Client: My target is the gntR-type helix-turn-helix domain of the gluconate operon transcriptional repressor from Bacillus licheniformis. The site is a mostly helical surface with a short loop, and the binder is an antibody Fv.

Target: ASTGVRVACELRMRIISGLIESGTILSENKLAAEFSVSRSPIREALKILASEKIIRLERMGAVVIGL

Starting design: VH: QVQLVQSGAEVKKPGSSVKVSCKASGYTFTDYEMHWVRQAPGQGLEWMGEIDPEDGYTDYNQRFKGRVTITADESTSTAYMELSSLRSEDTAVYYCARALGEDTPNIGIWGQGTLVTVSS VL: DIVMTQTPLSLSVTPGQPASISCRSSQSVLNGFGENQLHWYLQKPGQSPQLLIYEASNRASGVPDRFSGSGSGTDFTLKISRVEAEDVGVYYCMQSRQTPRTFGQGTKLEIK

Consultant: Structures and outcomes here are computed, not measured: each verdict on binding rests on scoring a predicted interface. Numbering runs sequentially along each chain. Binder residues are marked heavy or light, and all others belong to the target. Each step starts from the best design so far and is compared with it.

Client: What does heavy D52Y with light G32K do?

Consultant: Heavy D52 only grazes R39, and light G32 shares a backbone hydrogen bond with E34. The pair scores about level with the start and is set aside. The tyrosine rests on S40 and the lysine on E34 and F35, but light N31 loses its bond to F35 and heavy D55 nears the like-charged E28, so gains and losses may cancel.

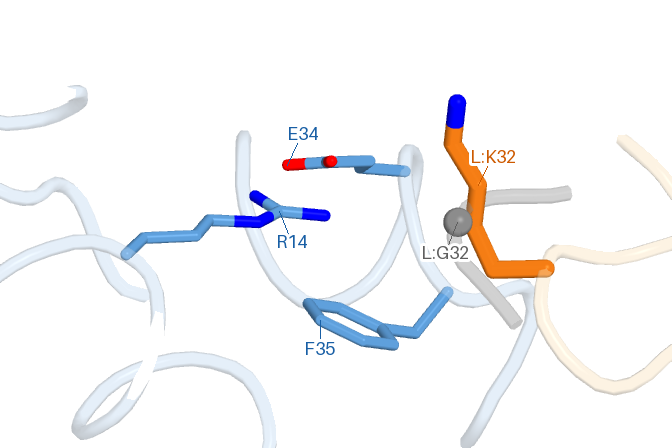
Light G32K beside target R14, E34 and F35, with the old side chain gray, the new one orange and target residues blue. Only one of the repeated predictions is pictured each time, with dashes for its possible hydrogen bonds; the text goes by what most predictions agree on, which may be fewer bonds.

Client: And heavy D103W?

Consultant: This CDR-H3 aspartate lies against T3 and P41, its backbone bonded to that of S38. The mutation is expected to enhance affinity and is kept. Tryptophan preserves the bond and covers S38, S40 and P41, while light R97 gains a salt bridge to E34. Either gain could contribute.

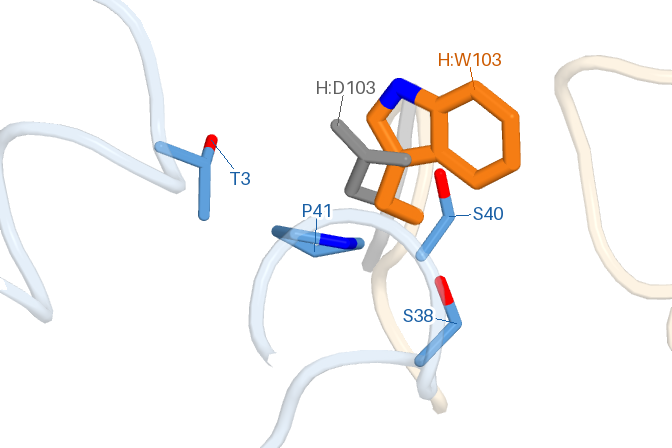
Heavy D103W with target T3, S38, S40 and P41.

Client: What about heavy T104S/P105V with light F33L?

Consultant: Heavy T104 brushes S36, heavy P105 sits against it, and light F33 contacts R6, V7 and F35. The trio is superior by the score and carries forward. Valine reaches V37 as well as S36, leucine meets E10 and F35, and serine stays peripheral. Replacing the rigid proline may help the loop settle, though no mutation is isolated.

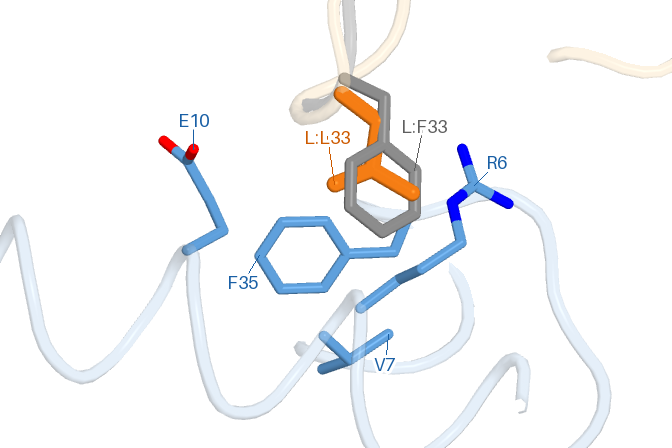
Light F33L among target R6, V7, E10 and F35.

Client: How does light E35Y fare?

Consultant: The glutamate forms a salt bridge with R6. Its replacement scores far below the best design so far and is dropped. Tyrosine hardly reaches R6, and light N31 loses its packing against F35. Beyond removing a charge pair, the bulky ring may unsettle CDR-L1.

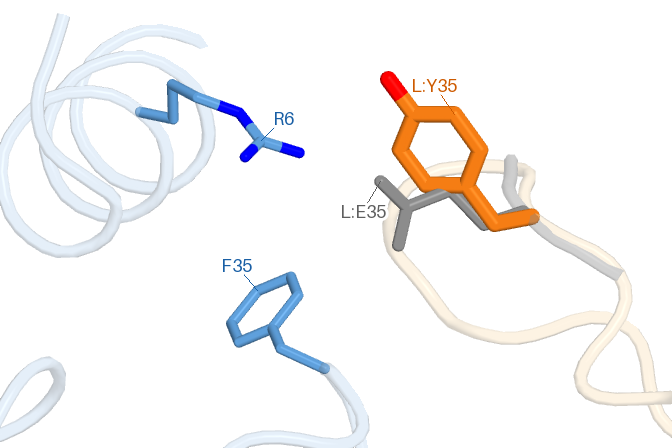
Light E35Y near target R6 and F35.

Client: Suppose heavy Y57A comes with light G32N?

Consultant: Heavy Y57 leans on R39, and the backbone of light G32 bonds to R14 and E34. This step is expected to reduce affinity greatly, so neither stays. Asparagine adds contacts with E34, but alanine scarcely meets R39, and heavy D55 loses its salt bridge there. A looser hold on R39 is a plausible cause, though losing the flexible glycine may matter too.

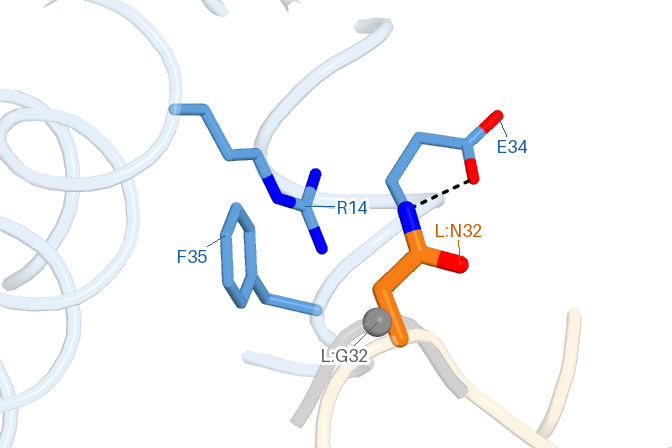
Light G32N with target R14, E34 and F35.

Client: What happens with heavy W103D and light Q37M?

Consultant: The tryptophan covers S40 and P41 and bonds to the S38 backbone, while light Q37 touches S36. The result scores slightly above the best design so far and replaces it. The restored aspartate keeps the backbone bond and hydrogen-bonds to T3, and methionine stays on S36. Heavy D52 also pairs with R39, and heavy E102 bonds to S38. These polar links may explain the small gain, which belongs to the two mutations jointly.

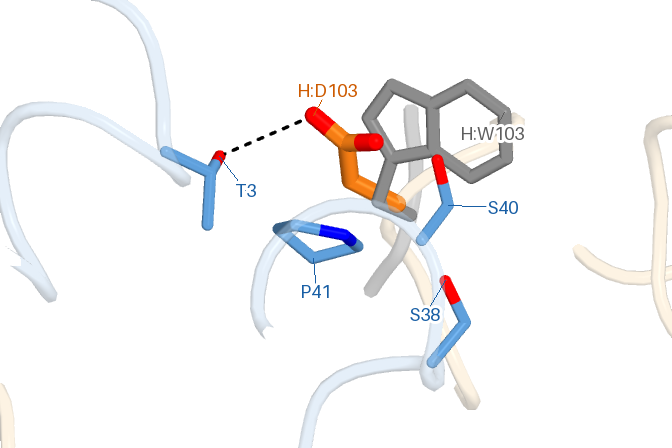
Heavy W103D beside target T3, S38, S40 and P41.

Client: And heavy N106I/I107P with light V29L?

Consultant: None of the three has a lasting contact with the target. Together they are superior by the score, and all are retained. The new residues make no steady contact either, and heavy V105 leaves S36. The contacts do not explain the gain; an effect on loop shape is one possibility.

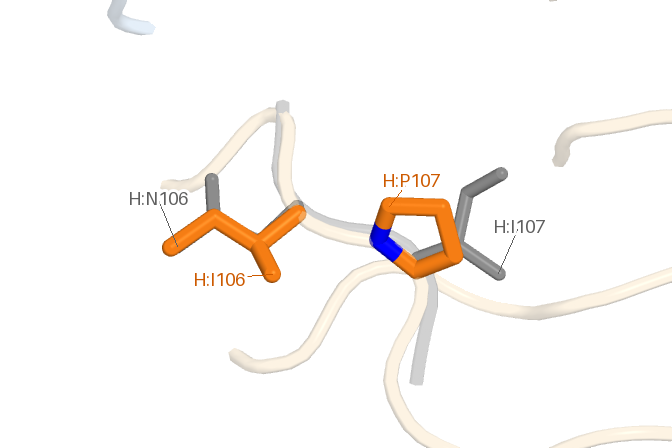
Heavy N106I/I107P, with no target residue close enough to draw.

Client: What comes of heavy E33L with light E35I/T99V?

Consultant: Heavy E33 rests on S38, light E35 pairs with R6, and light T99 has no steady partner. The score is essentially unchanged, so they are not adopted. Leucine still meets S38, while isoleucine gives up the salt bridge. That bridge seems dispensable here, perhaps offset by new packing on S36 and E10 elsewhere.

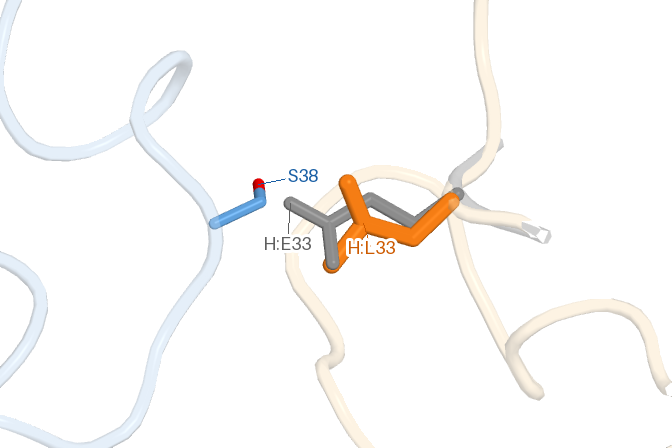
Heavy E33L next to target S38.

Client: What about heavy E33L alone?

Consultant: Again the glutamate starts against S38. Predicted affinity stays about the same, and the glutamate remains. This time leucine has no stable contact, while heavy V105 regains S36. The position appears not to need its charge.

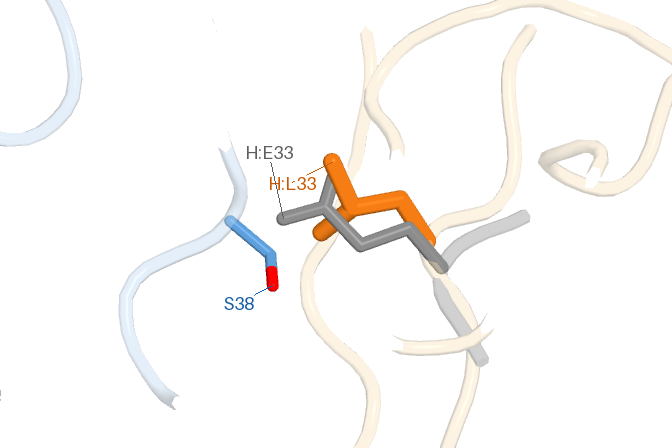
Heavy E33L and target S38.

Client: And light L30I/E35I/T99V?

Consultant: Of these, only light E35 steadily engages the target, through R6. The variant scores on a par with the best design so far, which stands. Light I35 just skims R6, while light R97 adds contacts with E34 and heavy V105 with S36. In this company, isoleucine seems tolerated where tyrosine is costly.

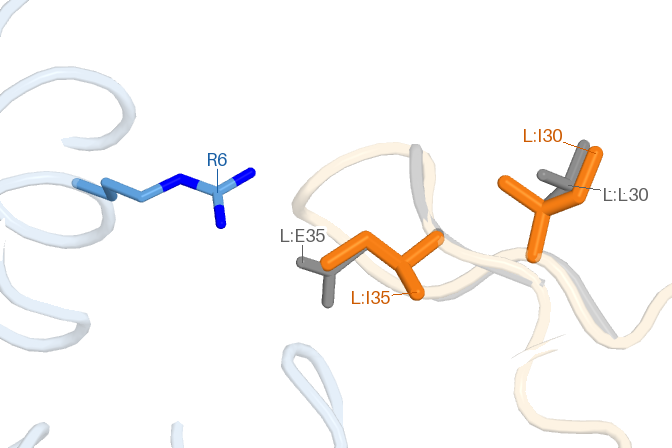
Light L30I/E35I near target R6.

Client: How does heavy S104T/V105P/P107I turn out?

Consultant: Heavy S104 grazes S38, heavy V105 lies on V37, and heavy P107 has no regular contact. Restoring the starting residues is far inferior by the score and is rejected. Heavy P105 meets S36 instead of V37, and three heavy-chain contacts vanish: heavy E33 with S38, heavy D52 with R39, and heavy Y57 with N29. This stretch of CDR-H3 probably helps position the neighboring loops on the target.

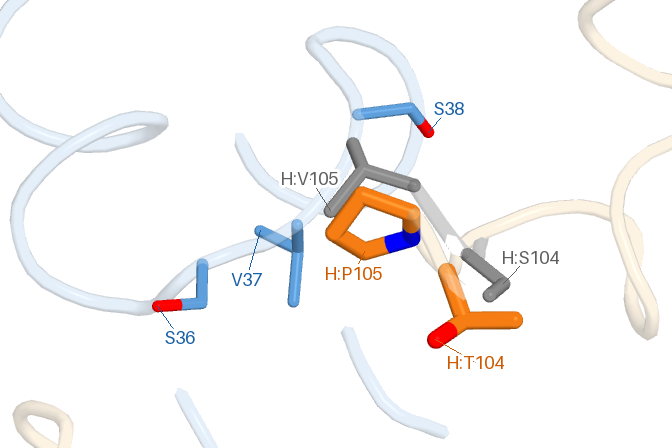
Heavy S104T/V105P along target S36, V37 and S38.

Client: What does heavy E54D/D103E give?

Consultant: Heavy E54 is at the edge of contact with R43, and heavy D103 engages T3, S38 and P41. The pair is expected to reduce affinity and is discarded. Heavy D54 has no steady contact. Heavy E103 keeps the hydrogen bonds but brings its longer acidic side chain near E44, so repulsion may contribute.

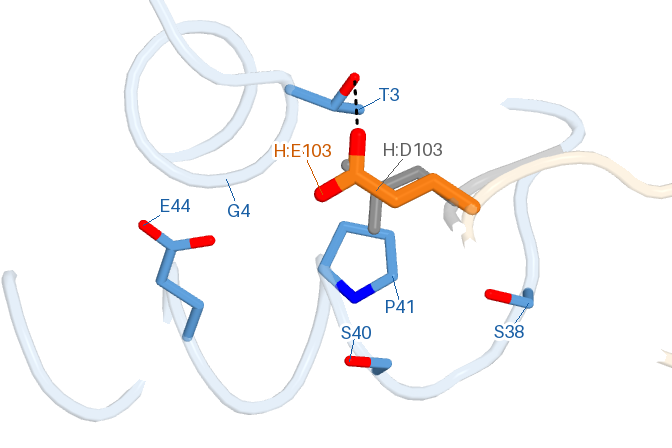
Heavy D103E with target T3, S38, P41 and E44.

Client: And heavy E33D/G56S with light E35I?

Consultant: Heavy E33 contacts S38, heavy G56 has no steady partner, and light E35 bridges to R6. This combination scores below the best design so far and goes no further. The shorter aspartate almost loses S38, isoleucine almost loses R6, and serine adds no contact. Since light E35I is tolerated in other combinations, suspicion falls on the heavy mutations, without separating them.

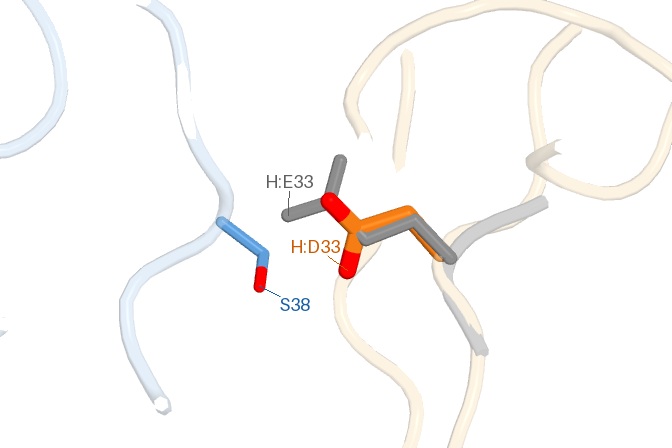
Heavy E33D beside target S38.

Client: What about heavy D103Y?

Consultant: The aspartate hydrogen-bonds to T3 and the S38 backbone, and lies against T3 and P41. Tyrosine is inferior by the score, so aspartate stays. The packing and backbone bond survive, but the T3 bond goes, as do the links from heavy D52 to R39, heavy Y57 to N29 and heavy E102 to S38. Given tryptophan's earlier gain, disruption of this network is a likelier cause than size alone.

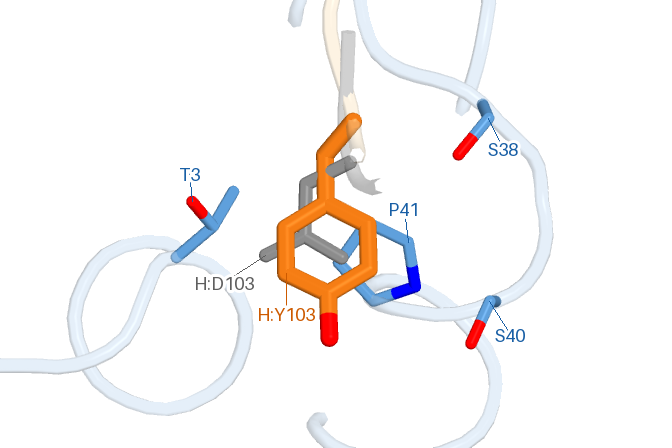
Heavy D103Y among target T3, S38, S40 and P41.

Client: How does light N31S do?

Consultant: The asparagine bonds to the F35 backbone and touches F35 and S36. Serine is expected to enhance affinity and joins the design. It keeps only the packing on F35, but light L33 gains a backbone hydrogen bond with R6. A smaller side chain may let CDR-L1 seat more comfortably.

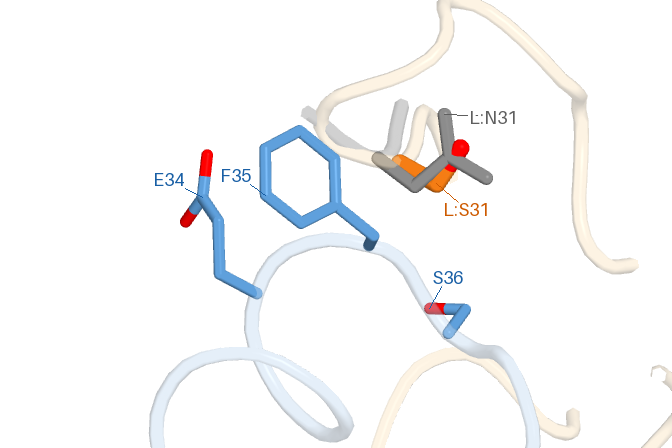
Light N31S with target E34, F35 and S36.

Client: What follows from heavy E33L with light S31N/Q98K?

Consultant: Heavy E33 meets S38, light S31 meets F35, and light Q98 has no persistent contact. The set scores below the best design so far and is left out. Leucine stays on S38 and lysine finds no partner. Asparagine recovers its old contacts, but the bond from light L33 to R6 disappears, which suggests the reversal is partly responsible.

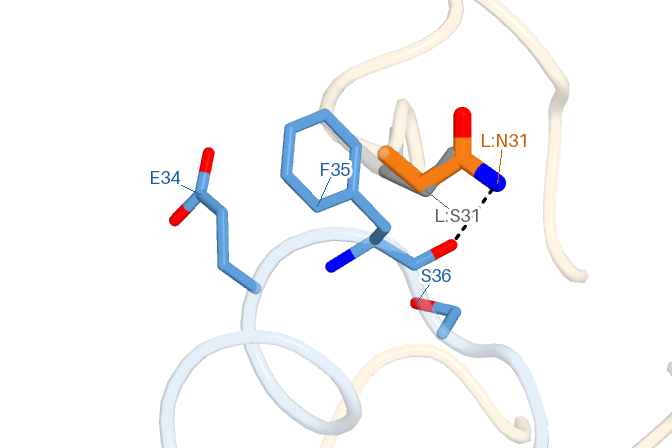
Light S31N near target E34, F35 and S36.

Client: And heavy G56D with light S31N/T99V?

Consultant: Only light S31 has a steady contact, with F35. Affinity is expected to be reduced, and none is kept. Aspartate and valine find no lasting partner, while asparagine again bonds to F35 and light L33 again loses its R6 bond. The repetition points toward light S31N, though its companions may contribute.

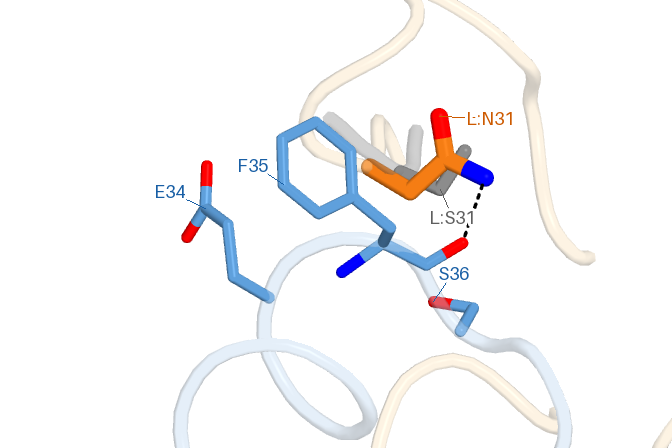
Light S31N beside target E34, F35 and S36.

Client: What about light S31R?

Consultant: The serine rests against F35. By the score arginine is inferior, so serine remains. Arginine contacts F35 and S36 and bonds to the S36 backbone, but puts a positive charge near R6. Bonds to the A33 and E34 backbones and the salt bridge to R43 are lost elsewhere. Both bulk and repulsion probably count against it.

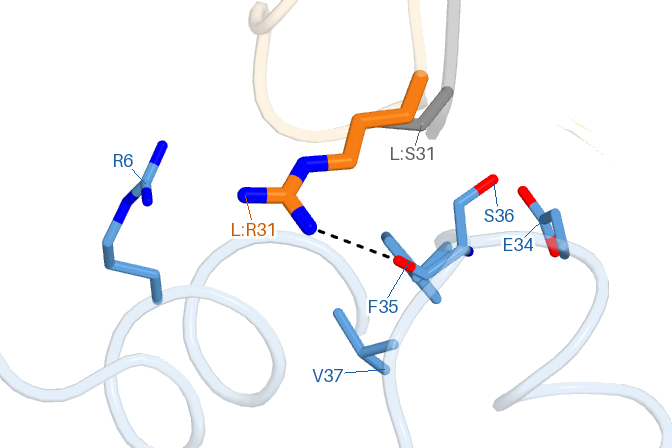
Light S31R with target R6, E34, F35, S36 and V37.

Client: Which design is best overall?

Consultant: It carries heavy T104S/P105V/N106I/I107P and light V29L/N31S/F33L/Q37M. It scores far above the start, and its interface is predicted with confidence.

Final design: VH: QVQLVQSGAEVKKPGSSVKVSCKASGYTFTDYEMHWVRQAPGQGLEWMGEIDPEDGYTDYNQRFKGRVTITADESTSTAYMELSSLRSEDTAVYYCARALGEDSVIPGIWGQGTLVTVSS VL: DIVMTQTPLSLSVTPGQPASISCRSSQSLLSGLGENMLHWYLQKPGQSPQLLIYEASNRASGVPDRFSGSGSGTDFTLKISRVEAEDVGVYYCMQSRQTPRTFGQGTKLEIK

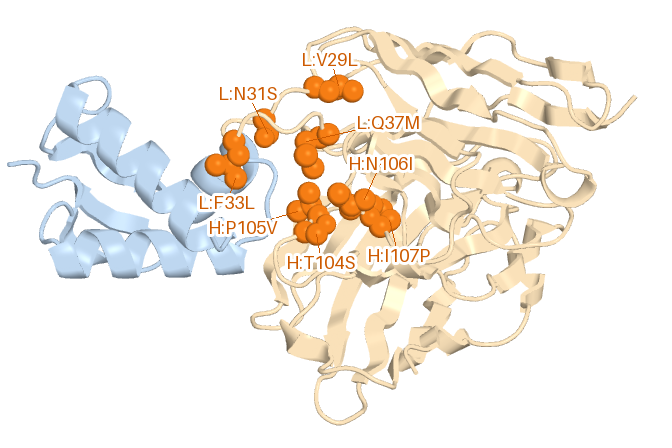
The final complex, target pale blue and binder pale orange, with side chains that differ from the start as orange spheres.

Client: So what does this target want from a binder?

Consultant: The predictions favor acidic side chains facing its arginines: heavy D52 and heavy D55 at R39, the latter also reaching R43, with the ring of heavy Y57 against N29 and R39. In CDR-H3 they favor a backbone bond from heavy position 103 to S38. Aspartate there also bonds to T3, although tryptophan serves in an earlier setting. Heavy V105 supplies a small hydrophobic contact with V37, and is best kept with its neighbors, even those away from the target.

On the light chain, they favor the small light S31 against F35, light G32 bonded to the E34 backbone, and the nonpolar light L33 over R6, V7 and F35. Light M37 rests on S36, and the basic light R97 pairs with E34. Light E35 bridges to R6, though its charge, like that of heavy E33, appears negotiable.

They disfavor tyrosine at light 35 or heavy 103, and asparagine or arginine at light 31. Less certainly, since these come from combined mutations, they argue against trimming heavy Y57, restoring the original residues at heavy 104, 105 and 107, or extending an acid toward E44.